The target was a heavy metal-associated domain-containing protein from Lactobacillales.

Target sequence: MMNEVNSSHKWLLEGIDCANCAAKVERGVASIPGVTESNVNFMTKTLRFEVSDEQENLTLANIQEKLTSWNQTLL

Starting nanobody, numbered sequentially along the chain: EVQLVESGGGLVQAGGSLRLSCVASGIIVSTSALAWYRQPPGNERDWVATIARHLIIYADSVKGRFTVSRDNAKNTLYLQMNSLEPEDTATYYCWDYRNRIWGQGTLVTVSS

Computed backbone of the complex, before any changes:
């Protein structure tokens, strides 16, 4: 862990009602470049993650796109 | 042809509430990936919230104050905005990820 100007984010994830779905979100977010921590709390419906400072806006957009893509795949 | 039409904007005092509508045609709201964005005067568009099927994601800045919902019979996406602050002043847009179509926007002005 580098002591960066990391931004911490807590997004509310309504509609996650399966542990496998929550685990997919957590792993997928963790795999995105620029994400340093990723945790999905299934009970509070919360995705928490930290983003390195240099490409924050791009990283946030990538997470949004990933989450919409995964939801369509889970159909 | 896909079309998104926002409405419901207006002038509201800080602390107030407002509900925005995005009426869609050419797509089915219940199965579409859609988002709300906003553009404050003189600034870039900022992401507000995304809905895809049953998943809803909110930006940090609006968490707990804004709620996304939809009425499938009316093919309409809603944004309920509570505890409004002057910094929520913006033109609000809905966005369709698949077709990459914006609505024309609806202006929300929050006065102190």
């Amino acid at each position: 862990m580098m002591n960066e100007v990391n931004s911490s984010h807590k997004w509310l994830l309504e509609g996650i009602d399966c542990a496998n779905c929550a685990a997919k979100v957590e792993r997928g977010v963790a795999s995105i470049p620029g994400v340093t921590e990723s945790n999905v709390n299934f009970m509070t419906k919360t995705l928490r993650f930290e983003v390195s400072d240099e490409q924050e806006n791009l990283t946030l957009a990538n997470i949004q796109e990933k989450l919409t893509s995964w939801n369509q795949t889970l159909l | 042809e896909v079309q998104l039409v926002e409405s419901g904007g207006g002038l509201v005092q800080a602390g107030g509430s407002l509900r925005l509508s995005c009426v869609a045609s050419g797509i089915i709201v219940s199965t579409s990936a859609l988002a709300w964005y906003r553009q404050p005067p003189g600034n870039e568009r900022d992401w507000v919230a995304t809905i895809a099927r049953h998943l809803i994601i909110y930006a940090d800045s609006v968490k707990g104050r804004f709620t996304v919902s939809r009425d499938n019979a009316k093919n309409t996406l809603y944004l309920q905005m509570n505890s409004l602050e002057p910094e929520d002043t913006a033109t609000y847009y809905c966005w369709d990820y698949r077709n990459r179509i914006w609505g024309q926007g609806t202006l929300v002005t929050v006065s102190s």

All structures and binding outcomes reported here were computed, not measured.

## Candidate 1: R53Q

The starting nanobody, which had no reliable pose on the target, served as the first template and received R53Q in CDR2. Predicted binding was essentially unchanged. Removing the positive charge left the pose unresolved, and the mutation was not kept.

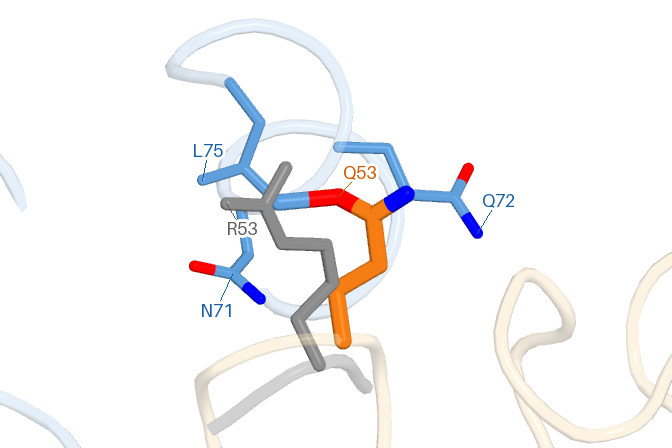
R53Q with target N71, Q72 and L75, showing the old side chain in gray, the new one in orange and target residues in blue. These views use one predicted model apiece and draw its polar contacts as dashes; the text follows the consensus of the predictions, so the two can differ.

## Candidate 2: I57Y

I57Y placed a large aromatic side chain at a CDR2 position whose contacts were unknown. The mutation was predicted to impair binding and was dropped. No dependable pose emerged to explain the loss.

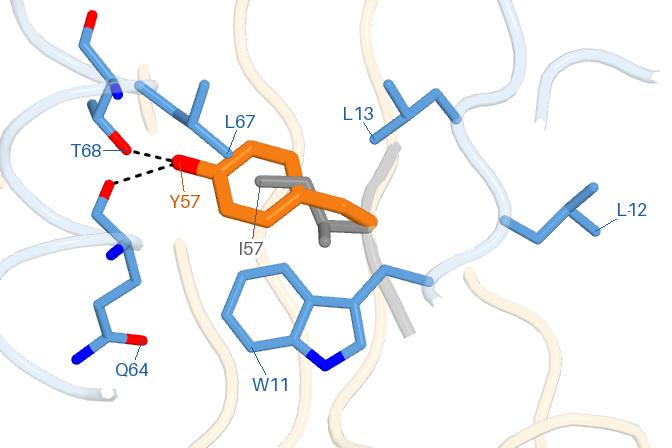
I57Y with target W11, L12, L13, Q64, L67 and T68.

## Candidate 3: A52L and I57V

A52L enlarged one CDR2 side chain and I57V shortened another, neither with assignable contacts. This candidate was predicted to bind more weakly and was set aside. Its placement remained uncertain, and the two effects could not be separated.

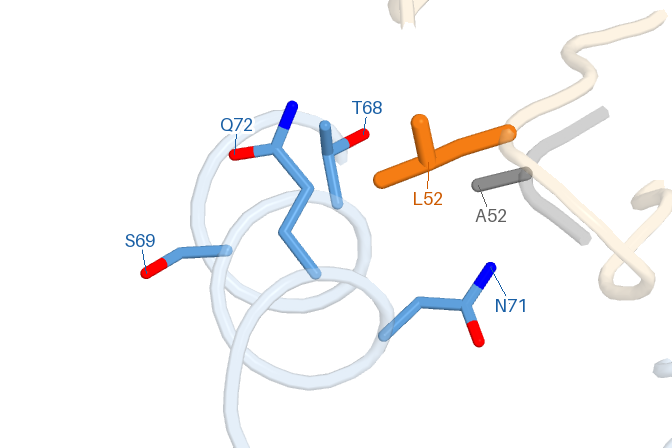
A52L with target T68, S69, N71 and Q72.

## Candidate 4: H54F and I57E

H54F and I57E introduced a phenyl ring and a negative charge into the still unplaced CDR2. The result was a predicted loss, and the template stayed the same. Again, the model offered no trustworthy contacts to interpret.

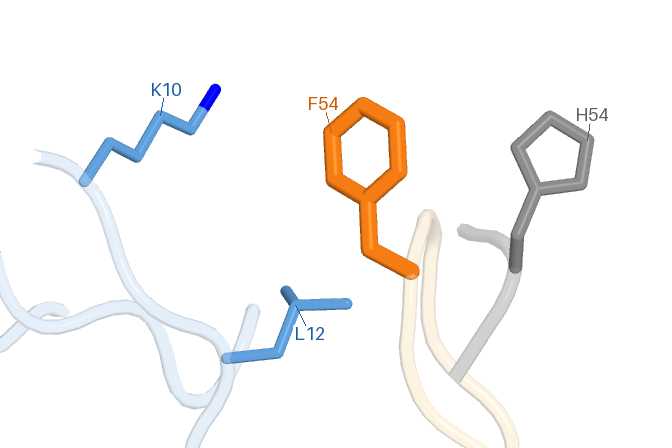
H54F with target K10 and L12, with the old binder laid onto the new pose.

## Candidate 5: I28A and I57V

I28A in CDR1 and I57V in CDR2 trimmed two isoleucines that had no defined partners. The pair was predicted to improve binding and became the template.

A credible pose now appeared, with binder V57 against a hydrophobic patch formed by target W11, L13 and L67, while binder A28 made no consistent contact. A compact nonpolar side chain plausibly suited that patch. However, I57V had also been present in candidate 3, and neither mutation was tested alone, so the gain belonged to the pair.

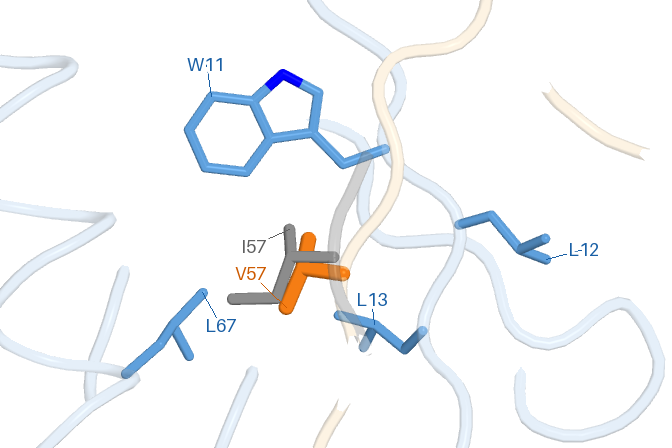
I57V with target W11, L12, L13 and L67.

## Candidate 6: A33G

A33G removed a CDR1 methyl group that had rested on target T68. The candidate was predicted to bind more tightly and was carried forward. The glycine only grazed T68, so added contact did not explain the gain. Relief of crowding against the target helix, or greater backbone freedom, may have been responsible.

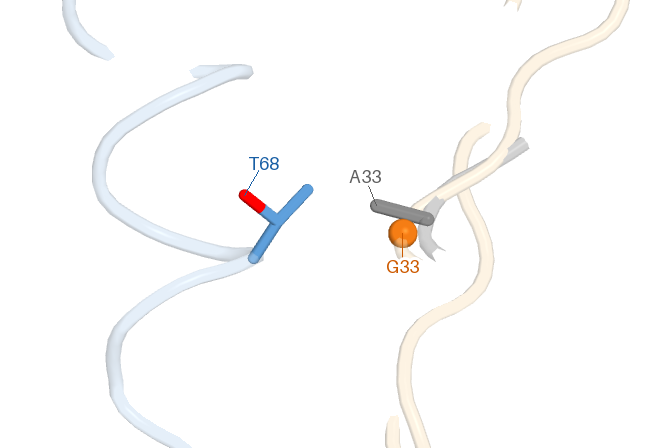
A33G with target T68.

## Candidate 7: L55A and I56H

L55A and I56H altered adjacent CDR2 residues. Binder L55 had lain against target I16 and L67, and I56 had shared a backbone hydrogen bond with target E14. A large predicted loss followed, and both mutations were discarded. The binder could no longer be placed reliably. Loss of the leucine's hydrophobic contact was a likely cause, although histidine may also have disturbed the backbone pairing.

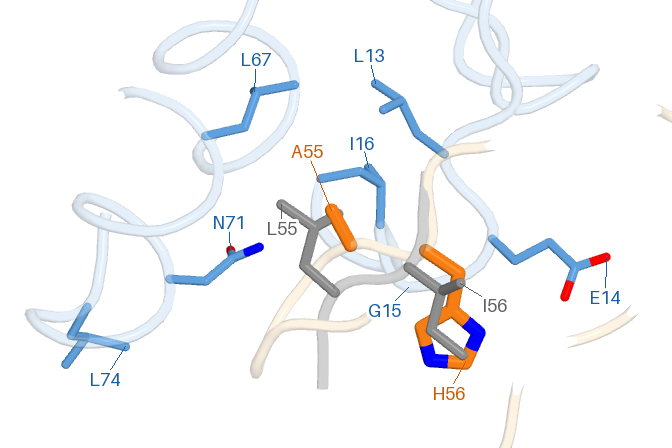
L55A and I56H with target L13, E14, G15, I16, L67, N71 and L74.

## Candidate 8: Y97V and R100H

Y97V and R100H changed CDR3, where Y97 had contacted target Q64, E65 and T68, and R100 had formed a salt bridge with E65. Together they were predicted to impair binding, so the template was retained. Valine still reached E65 and T68 but not Q64, and histidine had no stable partner. Shorter than arginine and mostly neutral, histidine was probably a poor match for the glutamate, though the smaller valine could also have contributed.

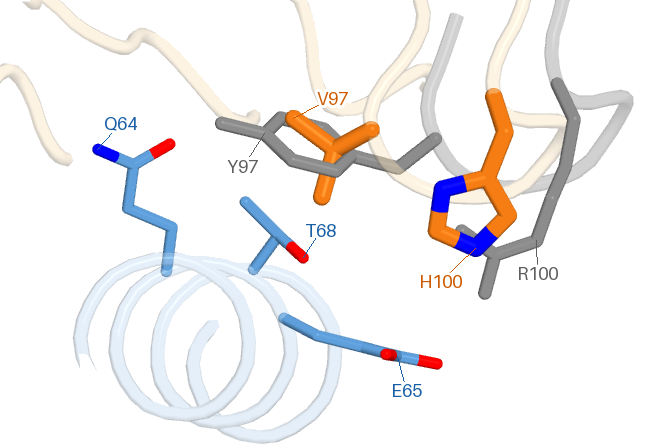
Y97V and R100H with target Q64, E65 and T68.

## Candidate 9: G33D and A52L

G33D and A52L enlarged two binder residues facing target T68, which G33 had brushed and A52 had packed against. The candidate was predicted to bind far more weakly and was rejected. No reliable pose remained. There may have been too little room beside the helix, and burying the aspartate's charge could have added a penalty.

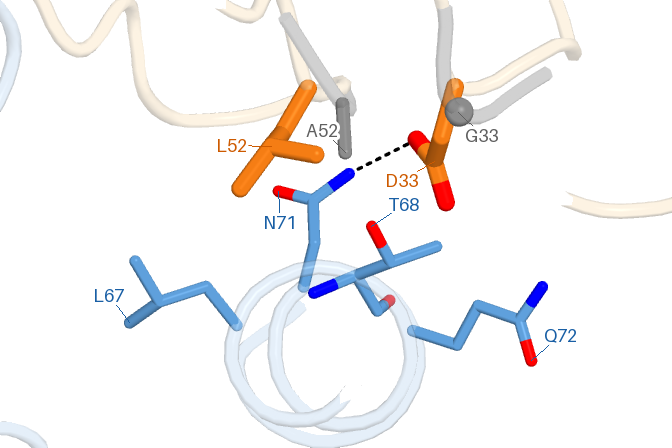
G33D and A52L with target L67, T68, N71 and Q72.

## Candidate 10: G33N and A52L

G33N, again with A52L, put a neutral amide at the same site beside target T68. The predicted loss was again large, and neither mutation was kept. The pose was once more undefined, which argued against charge as the sole problem in candidate 9. Excess bulk fitted all the A52L candidates, but that mutation was never isolated.

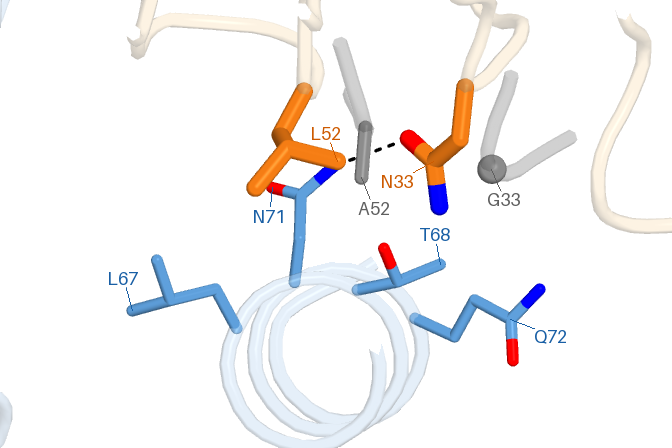
G33N and A52L with target L67, T68, N71 and Q72.

## Candidate 11: L55F

L55F substituted an aromatic residue for the CDR2 leucine that touched target I16 and L67. This single mutation was predicted to improve binding greatly, and the candidate became the template.

Phenylalanine kept both contacts and also reached target L13, G15, N71 and L74, while its backbone hydrogen-bonded to N71. Further hydrogen bonds appeared from the binder's T31 backbone, E44 and T50 to target Q72, N57 and Q64, respectively. Binder Y37 lost its hydrogen bond to Q64, and A52 its contact with T68. The larger ring probably filled the mostly nonpolar space between the target's strand and helix more completely, reseating the wider interface.

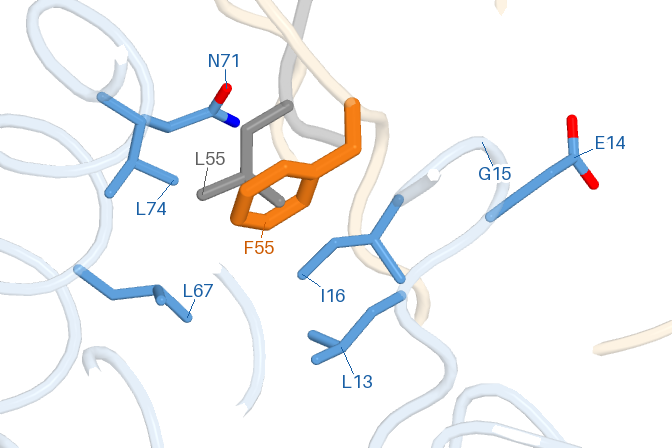
L55F with target L13, E14, G15, I16, L67, N71 and L74.

## Candidate 12: F55T and Y58R

F55T and Y58R removed two CDR2 rings. F55 had occupied the pocket around target I16 and L67, while Y58 had lain over target L12 and E14 and paired its backbone with that of L12. Predicted binding weakened sharply, and the template stood. The complex lost its defined pose. Threonine was probably too small and polar for the pocket, but the share due to arginine was unknown.

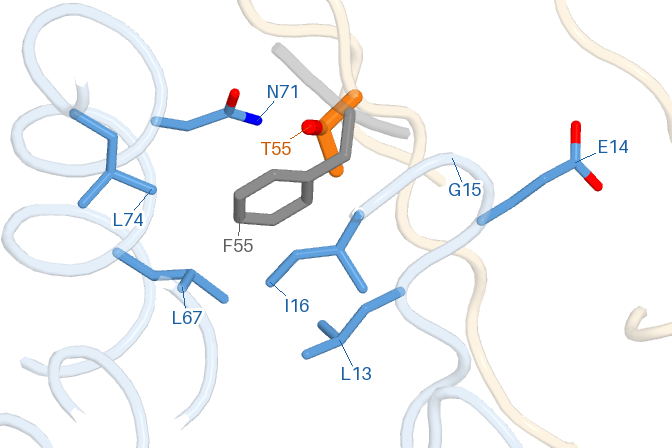
F55T with target L13, E14, G15, I16, L67, N71 and L74, with the variant laid onto the template's pose.

## Candidate 13: T31N

T31N exchanged small polar residues in CDR1, where the T31 backbone had hydrogen-bonded to target Q72. No appreciable change in binding was predicted, and threonine was retained. Asparagine preserved the bond, as might be expected for a main-chain interaction. Binder R53 also gained a hydrogen bond to the Q72 backbone, without evident benefit.

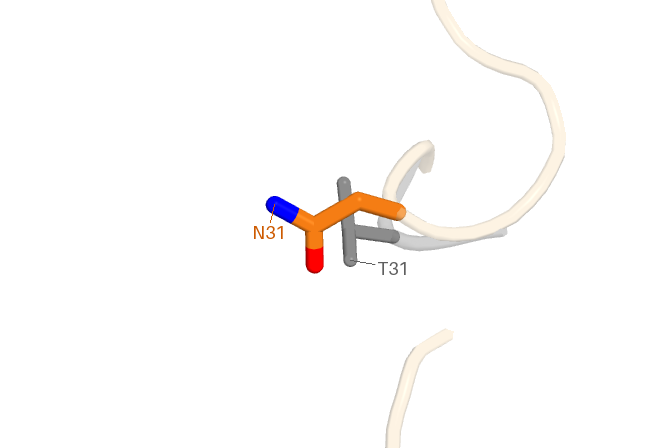
T31N, with no target residue close enough to be drawn.

## Candidate 14: T31L

T31L put a hydrophobic side chain on the same residue, whose backbone had bonded to target Q72. It was predicted to impair binding severely and was not adopted.

Leucine lost that bond and made only marginal contact with Q72. Binder E44 and T50 lost their hydrogen bonds, and A52 its packing against Q72. New contacts from binder Y37, F55 and Y58 to target Q64, V25 and E14, respectively, did not compensate. Since asparagine had been tolerated, a small polar side chain here probably helped maintain the binder's seating.

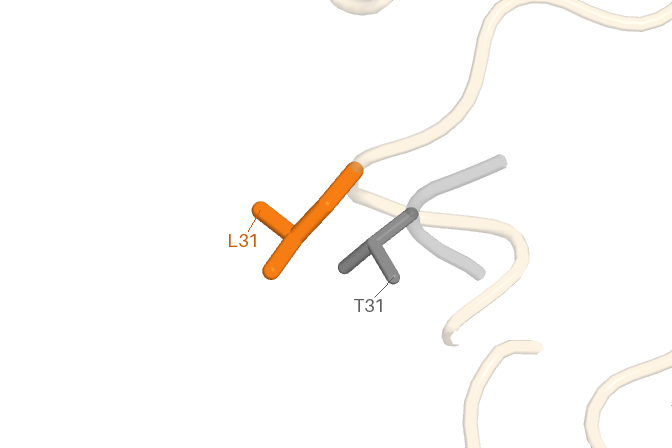
T31L, with no target residue near enough to be shown.

## Candidate 15: Y97D

Y97D replaced the CDR3 tyrosine that hydrogen-bonded to target Q64 and leaned on E65 and T68. The outcome was a large predicted loss, so tyrosine stayed. Aspartate touched target T68 and S69 but lacked the Q64 bond and brought a negative charge close to E65. The salt bridge between binder D60 and target K10 also disappeared. Repulsion likely compounded the loss of the ring.

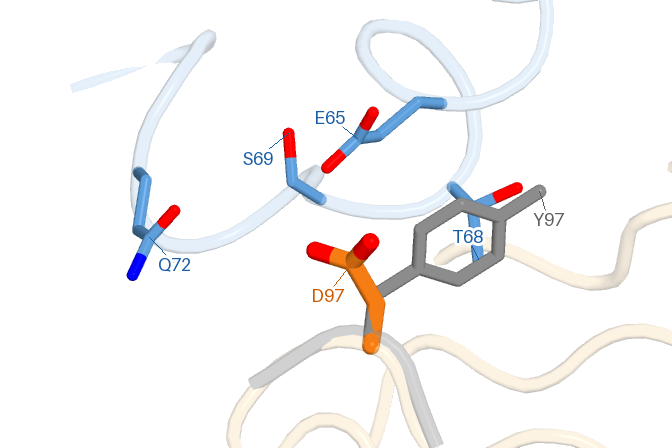
Y97D with target E65, T68, S69 and Q72, with the old binder laid onto the new pose.

## Candidate 16: H54G and F55L

H54G was combined with F55L, which returned the pocket residue to leucine. Binder H54 had touched target L74 and hydrogen-bonded through its backbone to N71. The candidate was predicted to bind much more weakly and was discarded.

Glycine only skimmed target E14 and G15, and leucine reached just L13, I16 and L67. The hydrogen bonds from binder T31, E44 and T50 vanished, while the earlier Y37 and A52 contacts returned. This reversal of candidate 11 suggested that losing the phenyl ring mattered, though glycine may also have loosened the loop.

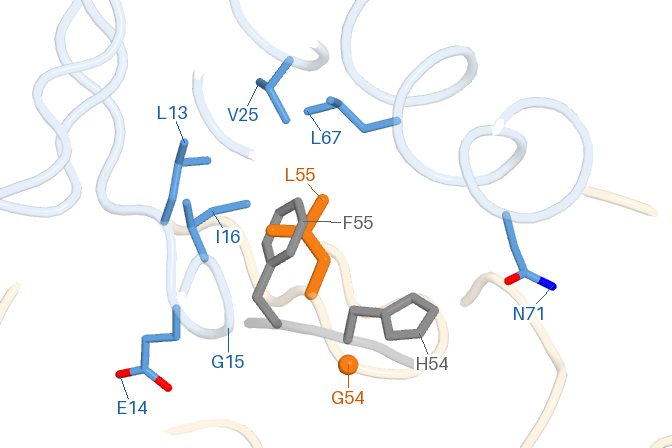
H54G and F55L with target L13, E14, G15, I16, V25, L67 and N71.

## Final design and target preferences

The best design was candidate 11, which carried I28A, A33G, L55F and I57V. It had a confidently modelled interface and was predicted to bind far more tightly than the starting nanobody.

Final sequence: EVQLVESGGGLVQAGGSLRLSCVASGIAVSTSGLAWYRQPPGNERDWVATIARHFIVYADSVKGRFTVSRDNAKNTLYLQMNSLEPEDTATYYCWDYRNRIWGQGTLVTVSS

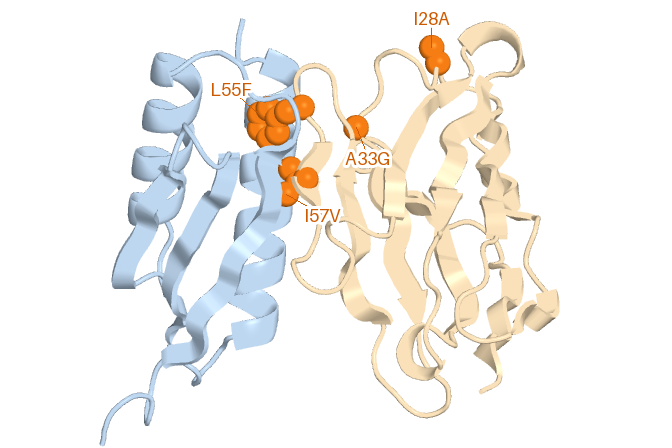
The final complex, with the target in pale blue, the binder in pale orange and side chains that differ from the start as orange spheres.

The predictions favored an interface built around CDR2. The clearest preference was for phenylalanine at binder position 55, between the target's strand and helix, accompanied by a compact hydrophobic residue at 57 against target W11, L13 and L67. The backbones of binder H54, I56 and Y58 paired with target N71, E14 and L12. Along the helix, the favored arrangement had tyrosine at 97 and a positive arginine at 100 beside target E65, with further contacts from binder E44, W47, T50 and D60.

Small residues were preferred near target T68 and Q72: glycine at binder position 33, alanine at 52, and threonine or asparagine at 31. The predictions disfavored leucine at 31 and an acidic residue at 97. On the evidence of paired mutations, they also argued against added bulk at 33 and 52 and against small side chains at 55.